# Substitutions in a minibinder against a Vibrio caribbeanicus carrier domain-containing protein

The target was a carrier domain-containing protein from Vibrio caribbeanicus.

Target sequence: MNSVIDLAEYICKFIIYIRPEYSSITEVPLNDTLDDLGIESMDIVELQVCLLDEHHFDLSDYAHENIFNKTILELSELIFDDICQAA

Starting binder sequence: PNIFKLLREDKDFTDDMINKFRKYMKKRAGKPKEYQRKLVKAFVKYLIQQAAIKEGVSEKEAQKTIDKATKIADKFFSAGNDDYDEILKVIINQ

Here is the predicted structure of the unmutated complex.
């Protein structure tokens, strides 16, 4: 993970993986919120497992943040430094 | 244990979350058992954290509850019991 944009691309690829109806996305929707994209609580639980397994980063450390009203870019900005340190 | 009591008292929240998790896990039934076990534990942590945030319980107290619940889940998994409906019922009734 080399940049905030790389992380945003990772999160977008995850969203496409769990929500096949988004398979036509060709540009990272940096300015759509997770709510705009229809992301629900159980999707976050699965993202948490994947980030912990693949990047050793525990997304649950951010449980006090309202992440659903954040854009993909804002979420990426929020967690980038911690993901880079966990790696 | 006050967070377990909070989960029992707020049935609308707790039942809604468990029903969503049950539906979600049906779509994951074909995944490896270890992946499903990770989902169960991540859901337990998420559920306790959301209850704690909603009721203003400290992160330290939430973590104690999460640790206890995680030990219960791991005890079931060590015994080869992957019935997560039973695991969740035992956890909530602590």
């Amino acid at each position: 993970m080399n940049s905030v944009i790389d992380l945003a691309e990772y999160i977008c690829k995850f969203i496409i993986y769990i929500r096949p109806e988004y398979s036509s996305i060709t540009e990272v929707p940096l300015n759509d919120t997770l709510d705009d994209l229809g992301i629900e609580s159980m999707d976050i639980v699965e993202l948490q497992v994947c980030l912990l397994d693949e990047h050793h980063f525990d997304l649950s450390d951010y449980a006090h943040e309202n992440i659903f009203n954040k854009t993909i870019l804002e979420l990426s900005e929020l967690i980038f430094d911690d993901i880079c340190q966990a790696a | 244990p006050n967070i377990f009591k909070l989960l029992r008292e707020d049935k609308d929240f707790t039942d809604d979350m468990i029903n969503k998790f049950r539906k979600y896990m049906k779509k994951r039934a074909g995944k490896p058992k270890e992946y499903q076990r990770k989902l169960v534990k991540a859901f337990v942590k998420y559920l306790i954290q959301q209850a704690a945030i909603k009721e203003g319980v400290s992160e330290k107290e939430a973590q104690k509850t999460i640790d206890k619940a995680t030990k219960i889940a791991d005890k079931f998994f060590s015994a080869g019991n992957d019935d997560y409906d039973e695991i969740l019922k035992v956890i909530i009734n602590q």

All structures and binding effects described here were computed, and none was measured.

## 1. R28H and Q49Y

The R28H/Q49Y variant, set against the starting design, was predicted to be a much weaker binder. Binder H28 replaced the arginine's salt bridge to target E46 with a hydrogen bond. Binder Y49 lay against target S60 and A63 but lacked the glutamine's hydrogen bond to the S60 backbone, and binder E59 lost contact with target H64. Either substitution could have been responsible. The starting sequence remained the working design.

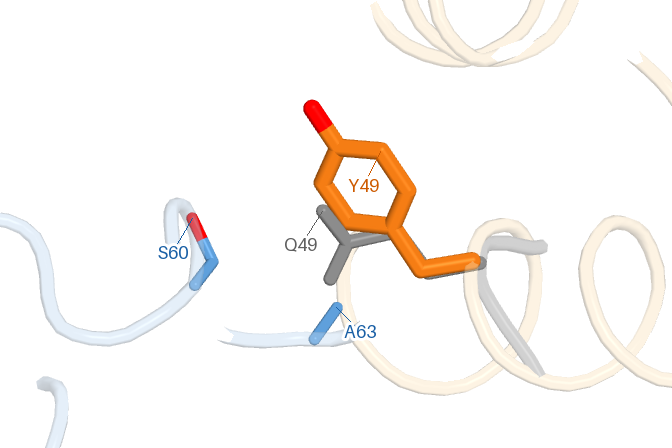
Q49Y beside target S60 and A63, with the old side chain gray, the new one orange and target residues blue. In every panel, a dashed line is a polar contact in that particular model; the text goes by what most predictions agree on, which may be fewer bonds.

## 2. K45W and I53V

When the K45W/I53V candidate was assessed, its computed binding was far weaker than the working design's. Binder W45 touched target I44, L59, S60 and A63 but gave up the lysine's salt bridge to D58 and hydrogen bond to S60. The shorter binder V53 no longer reached target A63 and H64. The added nonpolar contact apparently could not offset these losses.

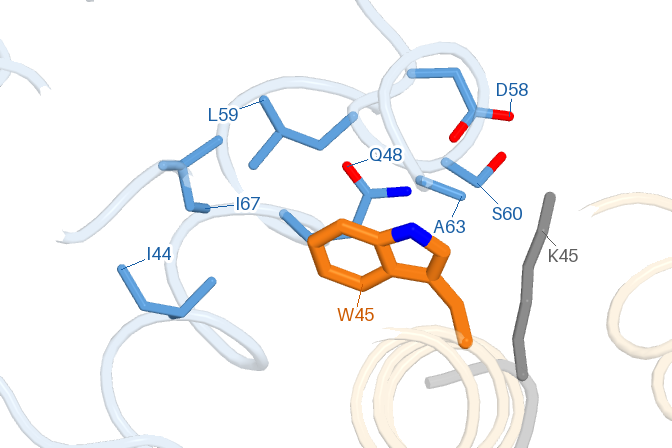
K45W among target residues including I44, D58, L59, S60 and A63.

## 3. K38I

K38I greatly weakened predicted binding. Binder K38 had rested against target V49 and D53 while forming a salt bridge with D53. Isoleucine kept only the V49 contact, and binder Y35 lost its own contact with that valine. This single substitution suggested that the position needs a side chain that is both long and positively charged.

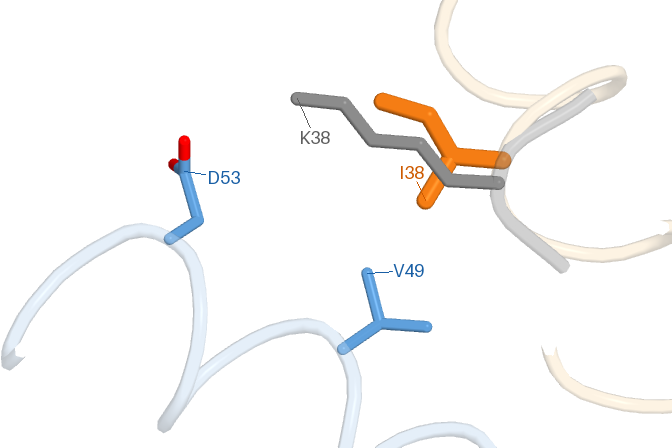
K38I with target V49 and D53.

## 4. Y24E

The Y24E variant was predicted to bind about as well as the working design, which was retained. Binder E24 still touched target M42, but it lost the tyrosine's packing and hydrogen bond with target E46 and placed a negative charge near target D43. The contacts did not explain why this was tolerated.

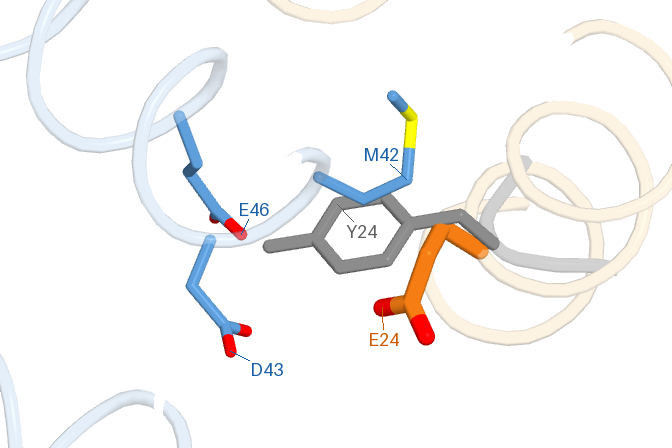
Y24E with target M42, D43 and E46.

## 5. A42V and F43Y

The modelled complex with the A42V/F43Y variant was far less tight than that with the working design. Binder A42 had grazed target V45, Q48 and V49, and binder F43 had lain against target M42. The variant could not be placed reliably, so its contacts were unknown. Enlarging adjacent residues may have crowded the interface.

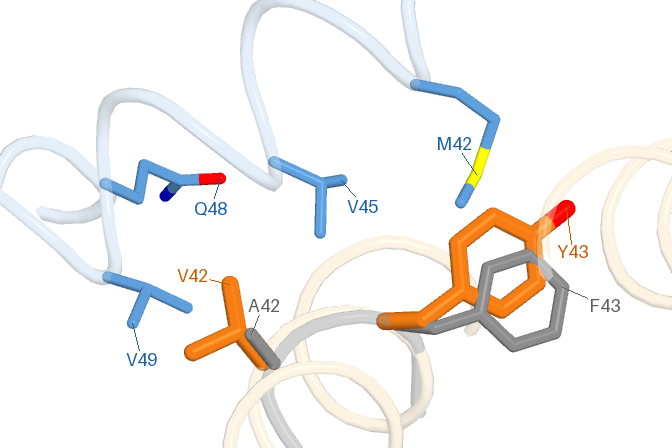
A42V and F43Y with target M42, V45, Q48 and V49.

## 6. R28Y and E59Y

R28Y and E59Y were evaluated together, and the resulting binder was predicted to be much looser than the working design. Binder Y28 touched and hydrogen-bonded to target E46 but could not form the arginine's salt bridge. Binder Y59 lost the glutamate's hydrogen bond and packing with target H64, only brushing target D61. Candidate 1 had lost the same interactions, suggesting that at least one of these sites mattered.

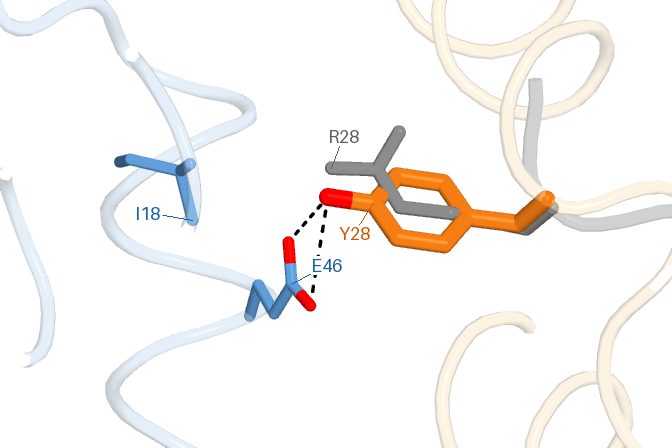
R28Y with target I18 and E46.

## 7. Y24R

The Y24R variant, set against the working design, was a stronger predicted binder. Like the tyrosine, binder R24 lay against target M42 and E46, but it also formed salt bridges with D43 and E46 and a hydrogen bond to the M42 backbone. Binder R28 gained a hydrogen bond to the backbone of target I18. Charge pairing with this acidic patch probably outweighed the proximity of target R19. This candidate became the working design.

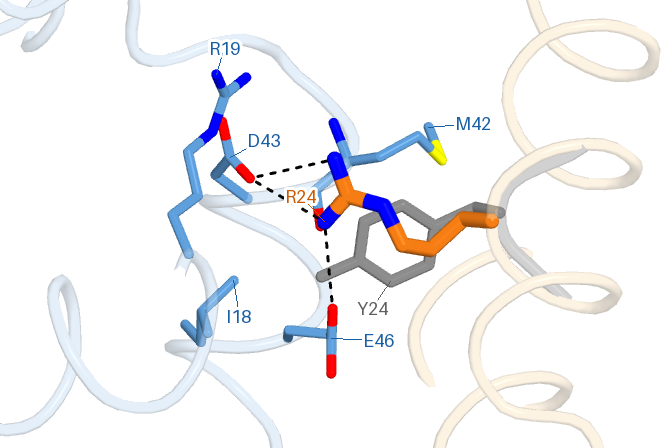
Y24R with target I18, R19, M42, D43 and E46.

## 8. R24E and K45L

Binding was computed for the R24E/K45L variant, which bound far less strongly than the working design. Binder E24 faced target D43 and E46 with like charge where arginine had formed salt bridges. Binder L45 still touched target S60 but lost the hydrogen bond to it and the salt bridge to target D58. Candidates 4 and 7 implied some cost from R24E, while the share due to K45L was not isolated.

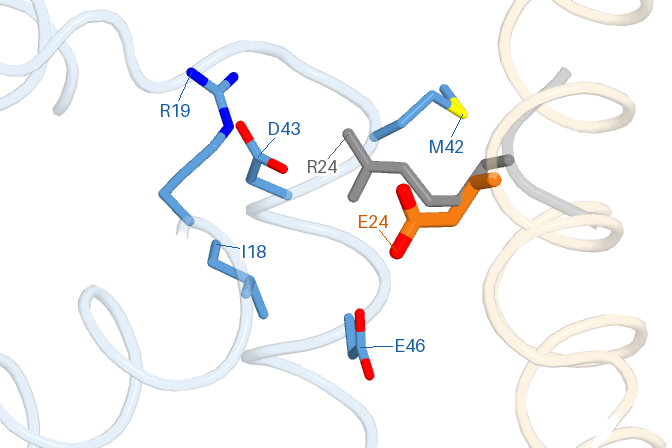
R24E with target I18, R19, M42, D43 and E46.

## 9. L39F and F43Y

L39F with F43Y had essentially no effect on predicted binding and was not carried forward. Binder F39 kept the leucine's contact with target E46 and extended to V45, while binder Y43 stayed against target M42. Binder K20 and Y46 gained contact with that methionine as F21 lost it, so gains and losses may have balanced. The result cast suspicion on A42V in candidate 5, although L39F could have masked a cost of F43Y.

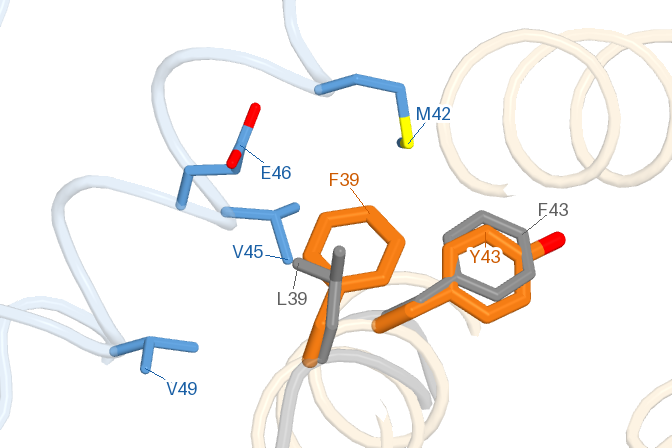
L39F and F43Y with target M42, V45, E46 and V49.

## 10. K89E

The K89E variant was expected to bind about as well as the working design, which stayed unchanged. Position 89, in the binder's fifth helix, made no persistent target contact with either side chain, which probably explained why reversing its charge mattered so little.

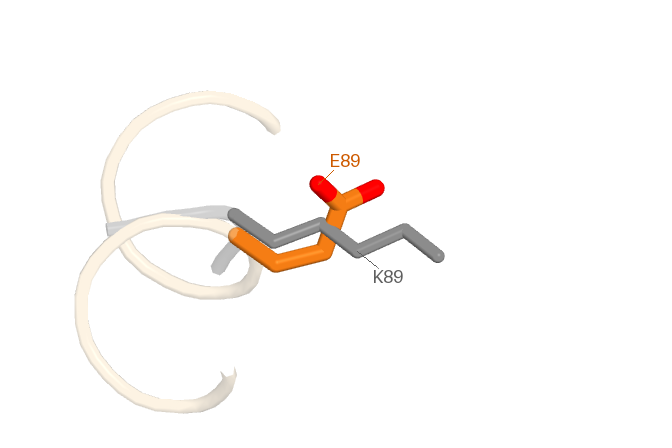
K89E, with no target residue near enough to draw.

## 11. F21Y and R28K

The modelled complex with the F21Y/R28K variant was about as tight as that with the working design, and neither substitution was kept. Binder Y21 preserved the aromatic contact with target M42. Binder K28 lost the hydrogen bond to the target I18 backbone but retained packing and a salt bridge with target E46. Alongside candidates 1 and 6, this suggested that positive charge mattered more here than arginine itself.

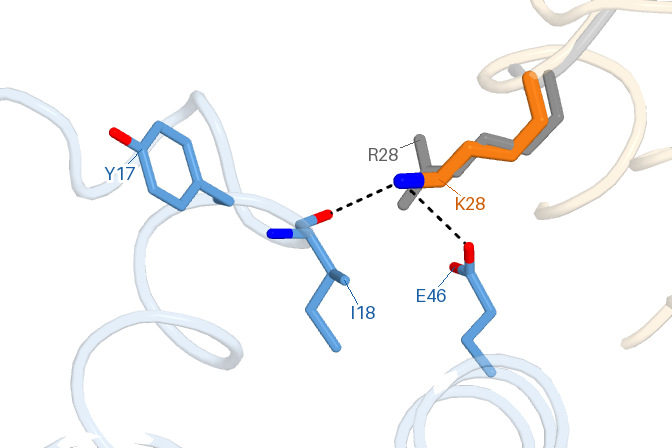
R28K with target Y17, I18 and E46.

## 12. F43D and Y46S

Evaluation of F43D with Y46S gave a far looser predicted binder than the working design. Binder F43 had covered target M42, and binder Y46 had rested on target S41 and V45 with a hydrogen bond to S41. No dependable binding arrangement emerged for the variant. Replacing both rings with small polar groups probably stripped away nonpolar packing, and the aspartate added negative charge near an acidic surface.

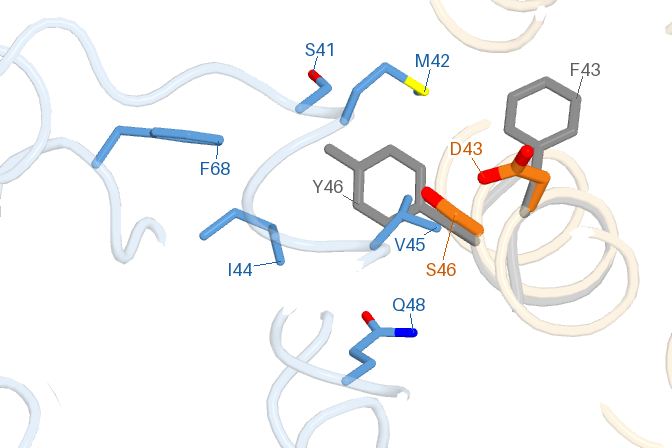
Y46S and F43D laid onto the earlier design's pose, with target residues including S41, M42 and V45.

## 13. G30S

The G30S variant, set against the working design, was an equivalent predicted binder and was not adopted. Neither glycine nor serine at this binder loop position engaged the target consistently.

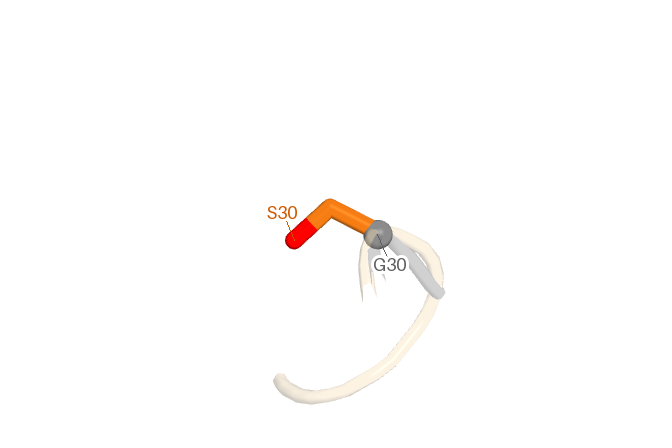
G30S, with no target residue within drawing range.

## 14. K20L and L39D

When the K20L/L39D candidate was assessed, its computed binding fell far below the working design's. Binder K20 had only skimmed target M42, whereas binder L39 had sat against target E46. The variant's position on the target was unresolved. Repulsion between the new aspartate and target E46 was a plausible cause, but K20L could not be excluded.

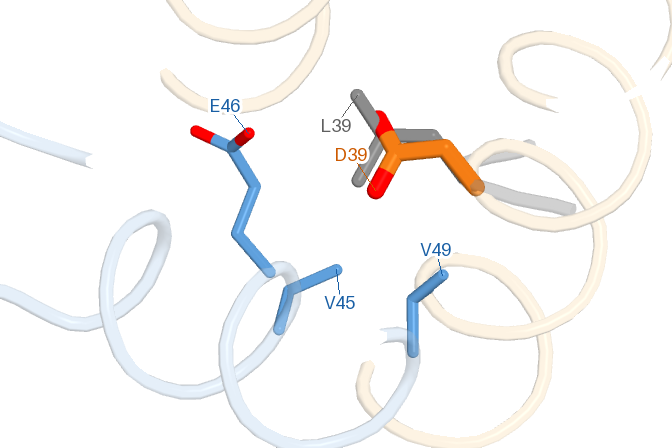
L39D laid onto the earlier design's pose, with target V45, E46 and V49.

## 15. K27E and Y35F

K27E with Y35F improved predicted binding. Binder Y35 had hydrogen-bonded to target E46 and touched V49, whereas F35, lacking the hydroxyl, nestled against both. Binder position 27 had no lasting target contact before or after. With target E46 already paired with binder R24 and R28, ring packing may have been worth more than another hydrogen bond, although neither substitution was tested alone. Both entered the working design.

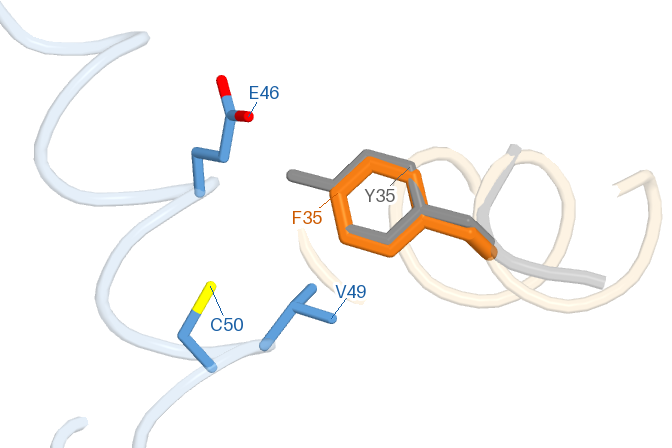
Y35F with target E46, V49 and C50.

## 16. P32S

The P32S variant was predicted to bind about as well as the new working design and was not retained. This binder loop position made no stable target contact in either form, and the rigidity of proline appeared unnecessary for binding.

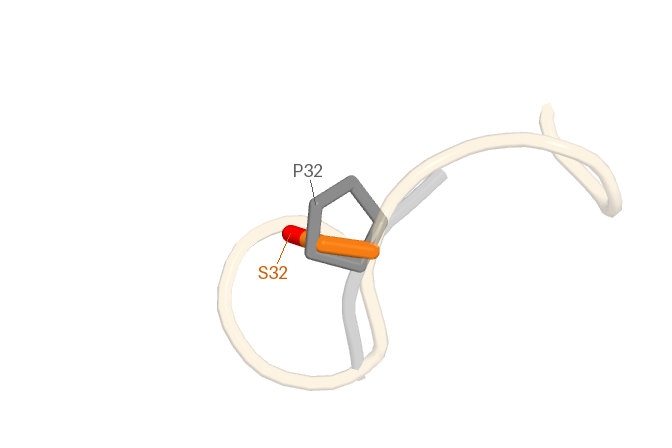
P32S, with no target residue close enough to show.

## 17. S78K

The modelled complex with the S78K variant was about as tight as that with the working design, which was kept. Neither residue at this site in the binder's fourth helix held a contact with the target, so the added positive charge apparently found no acidic partner there.

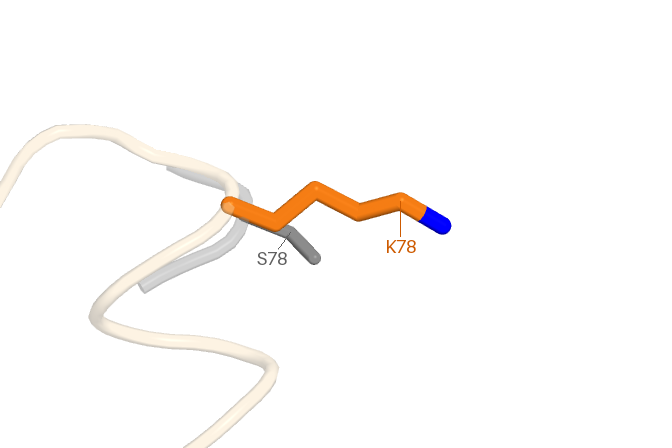
S78K, with no target residue near enough to appear.

## 18. F76Y

F76Y was evaluated, and the resulting binder was predicted to be about as tight as the working design. Position 76, also in the binder's fourth helix, lacked sustained target contact with or without the hydroxyl. The substitution was not carried forward.

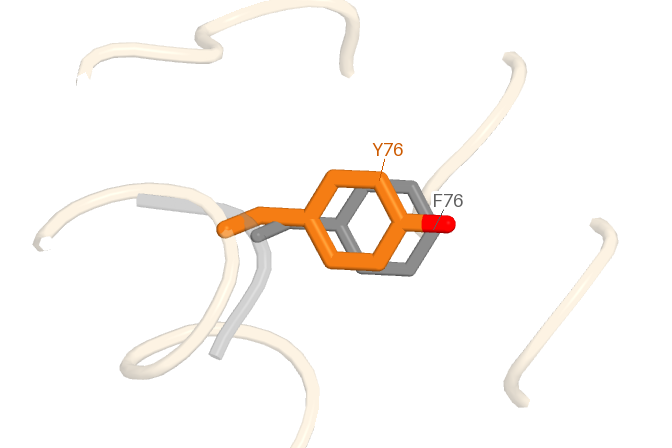
F76Y, with no target residue close enough to include.

## 19. K20W and F43Y

The K20W/F43Y variant, set against the working design, was a much weaker predicted binder and was set aside. Binder W20 pressed against target M42, which the lysine had scarcely reached, and binder Y43 kept the phenylalanine's contact with the same residue. These contacts did not explain the loss. Because F43Y had been tolerated alongside L39F, the cause could have been the tryptophan or the tyrosine's different surroundings.

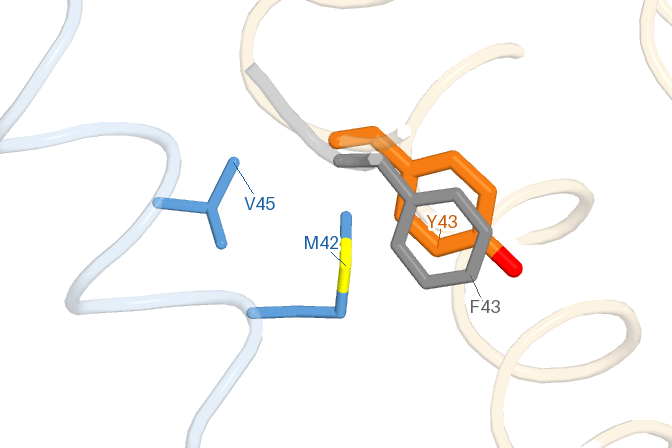
F43Y with target M42 and V45.

## Final design and predicted preferences

The best design was candidate 15, which carried Y24R, K27E and Y35F. It was predicted to bind better than the starting design, through a confidently modelled interface.

Final binder sequence: PNIFKLLREDKDFTDDMINKFRKRMKERAGKPKEFQRKLVKAFVKYLIQQAAIKEGVSEKEAQKTIDKATKIADKFFSAGNDDYDEILKVIINQ

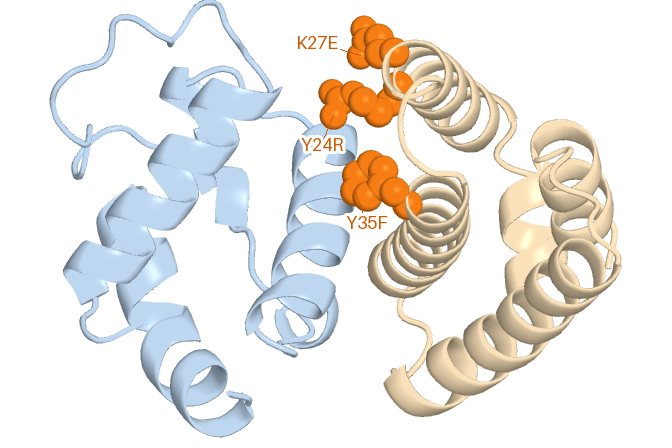
The whole final complex, with the target pale blue, the binder pale orange and side chains that differ from the start as orange spheres.

The predictions favored long, positively charged binder side chains opposite the target's acidic residues: R24 against D43 and E46, arginine or probably lysine at 28 against E46, K38 against D53, and K45 against D58. Single substitutions supported this at positions 24 and 38, whereas the evidence at 28 and 45 came from paired changes.

They also favored nonpolar packing along the target helix spanning S41 to V49. Binder F21 and F43 covered target M42, while binder F35, L39 and Y46 together covered target V45, E46 and V49. At the margins, binder K31, Q49 and E59 hydrogen-bonded to target Y17, the S60 backbone and H64, respectively, and binder I53 lay against target A63 and H64, although none of these was tested alone.

The predictions disfavored trading salt bridges for uncharged contacts, as well as pairs of substitutions that put aspartate at binder position 39 or 43, or that combined F43Y with extra bulk at 20 or 42. Single substitutions outside the contact surface, at binder positions 30, 32, 76, 78 and 89, offered no predicted gain.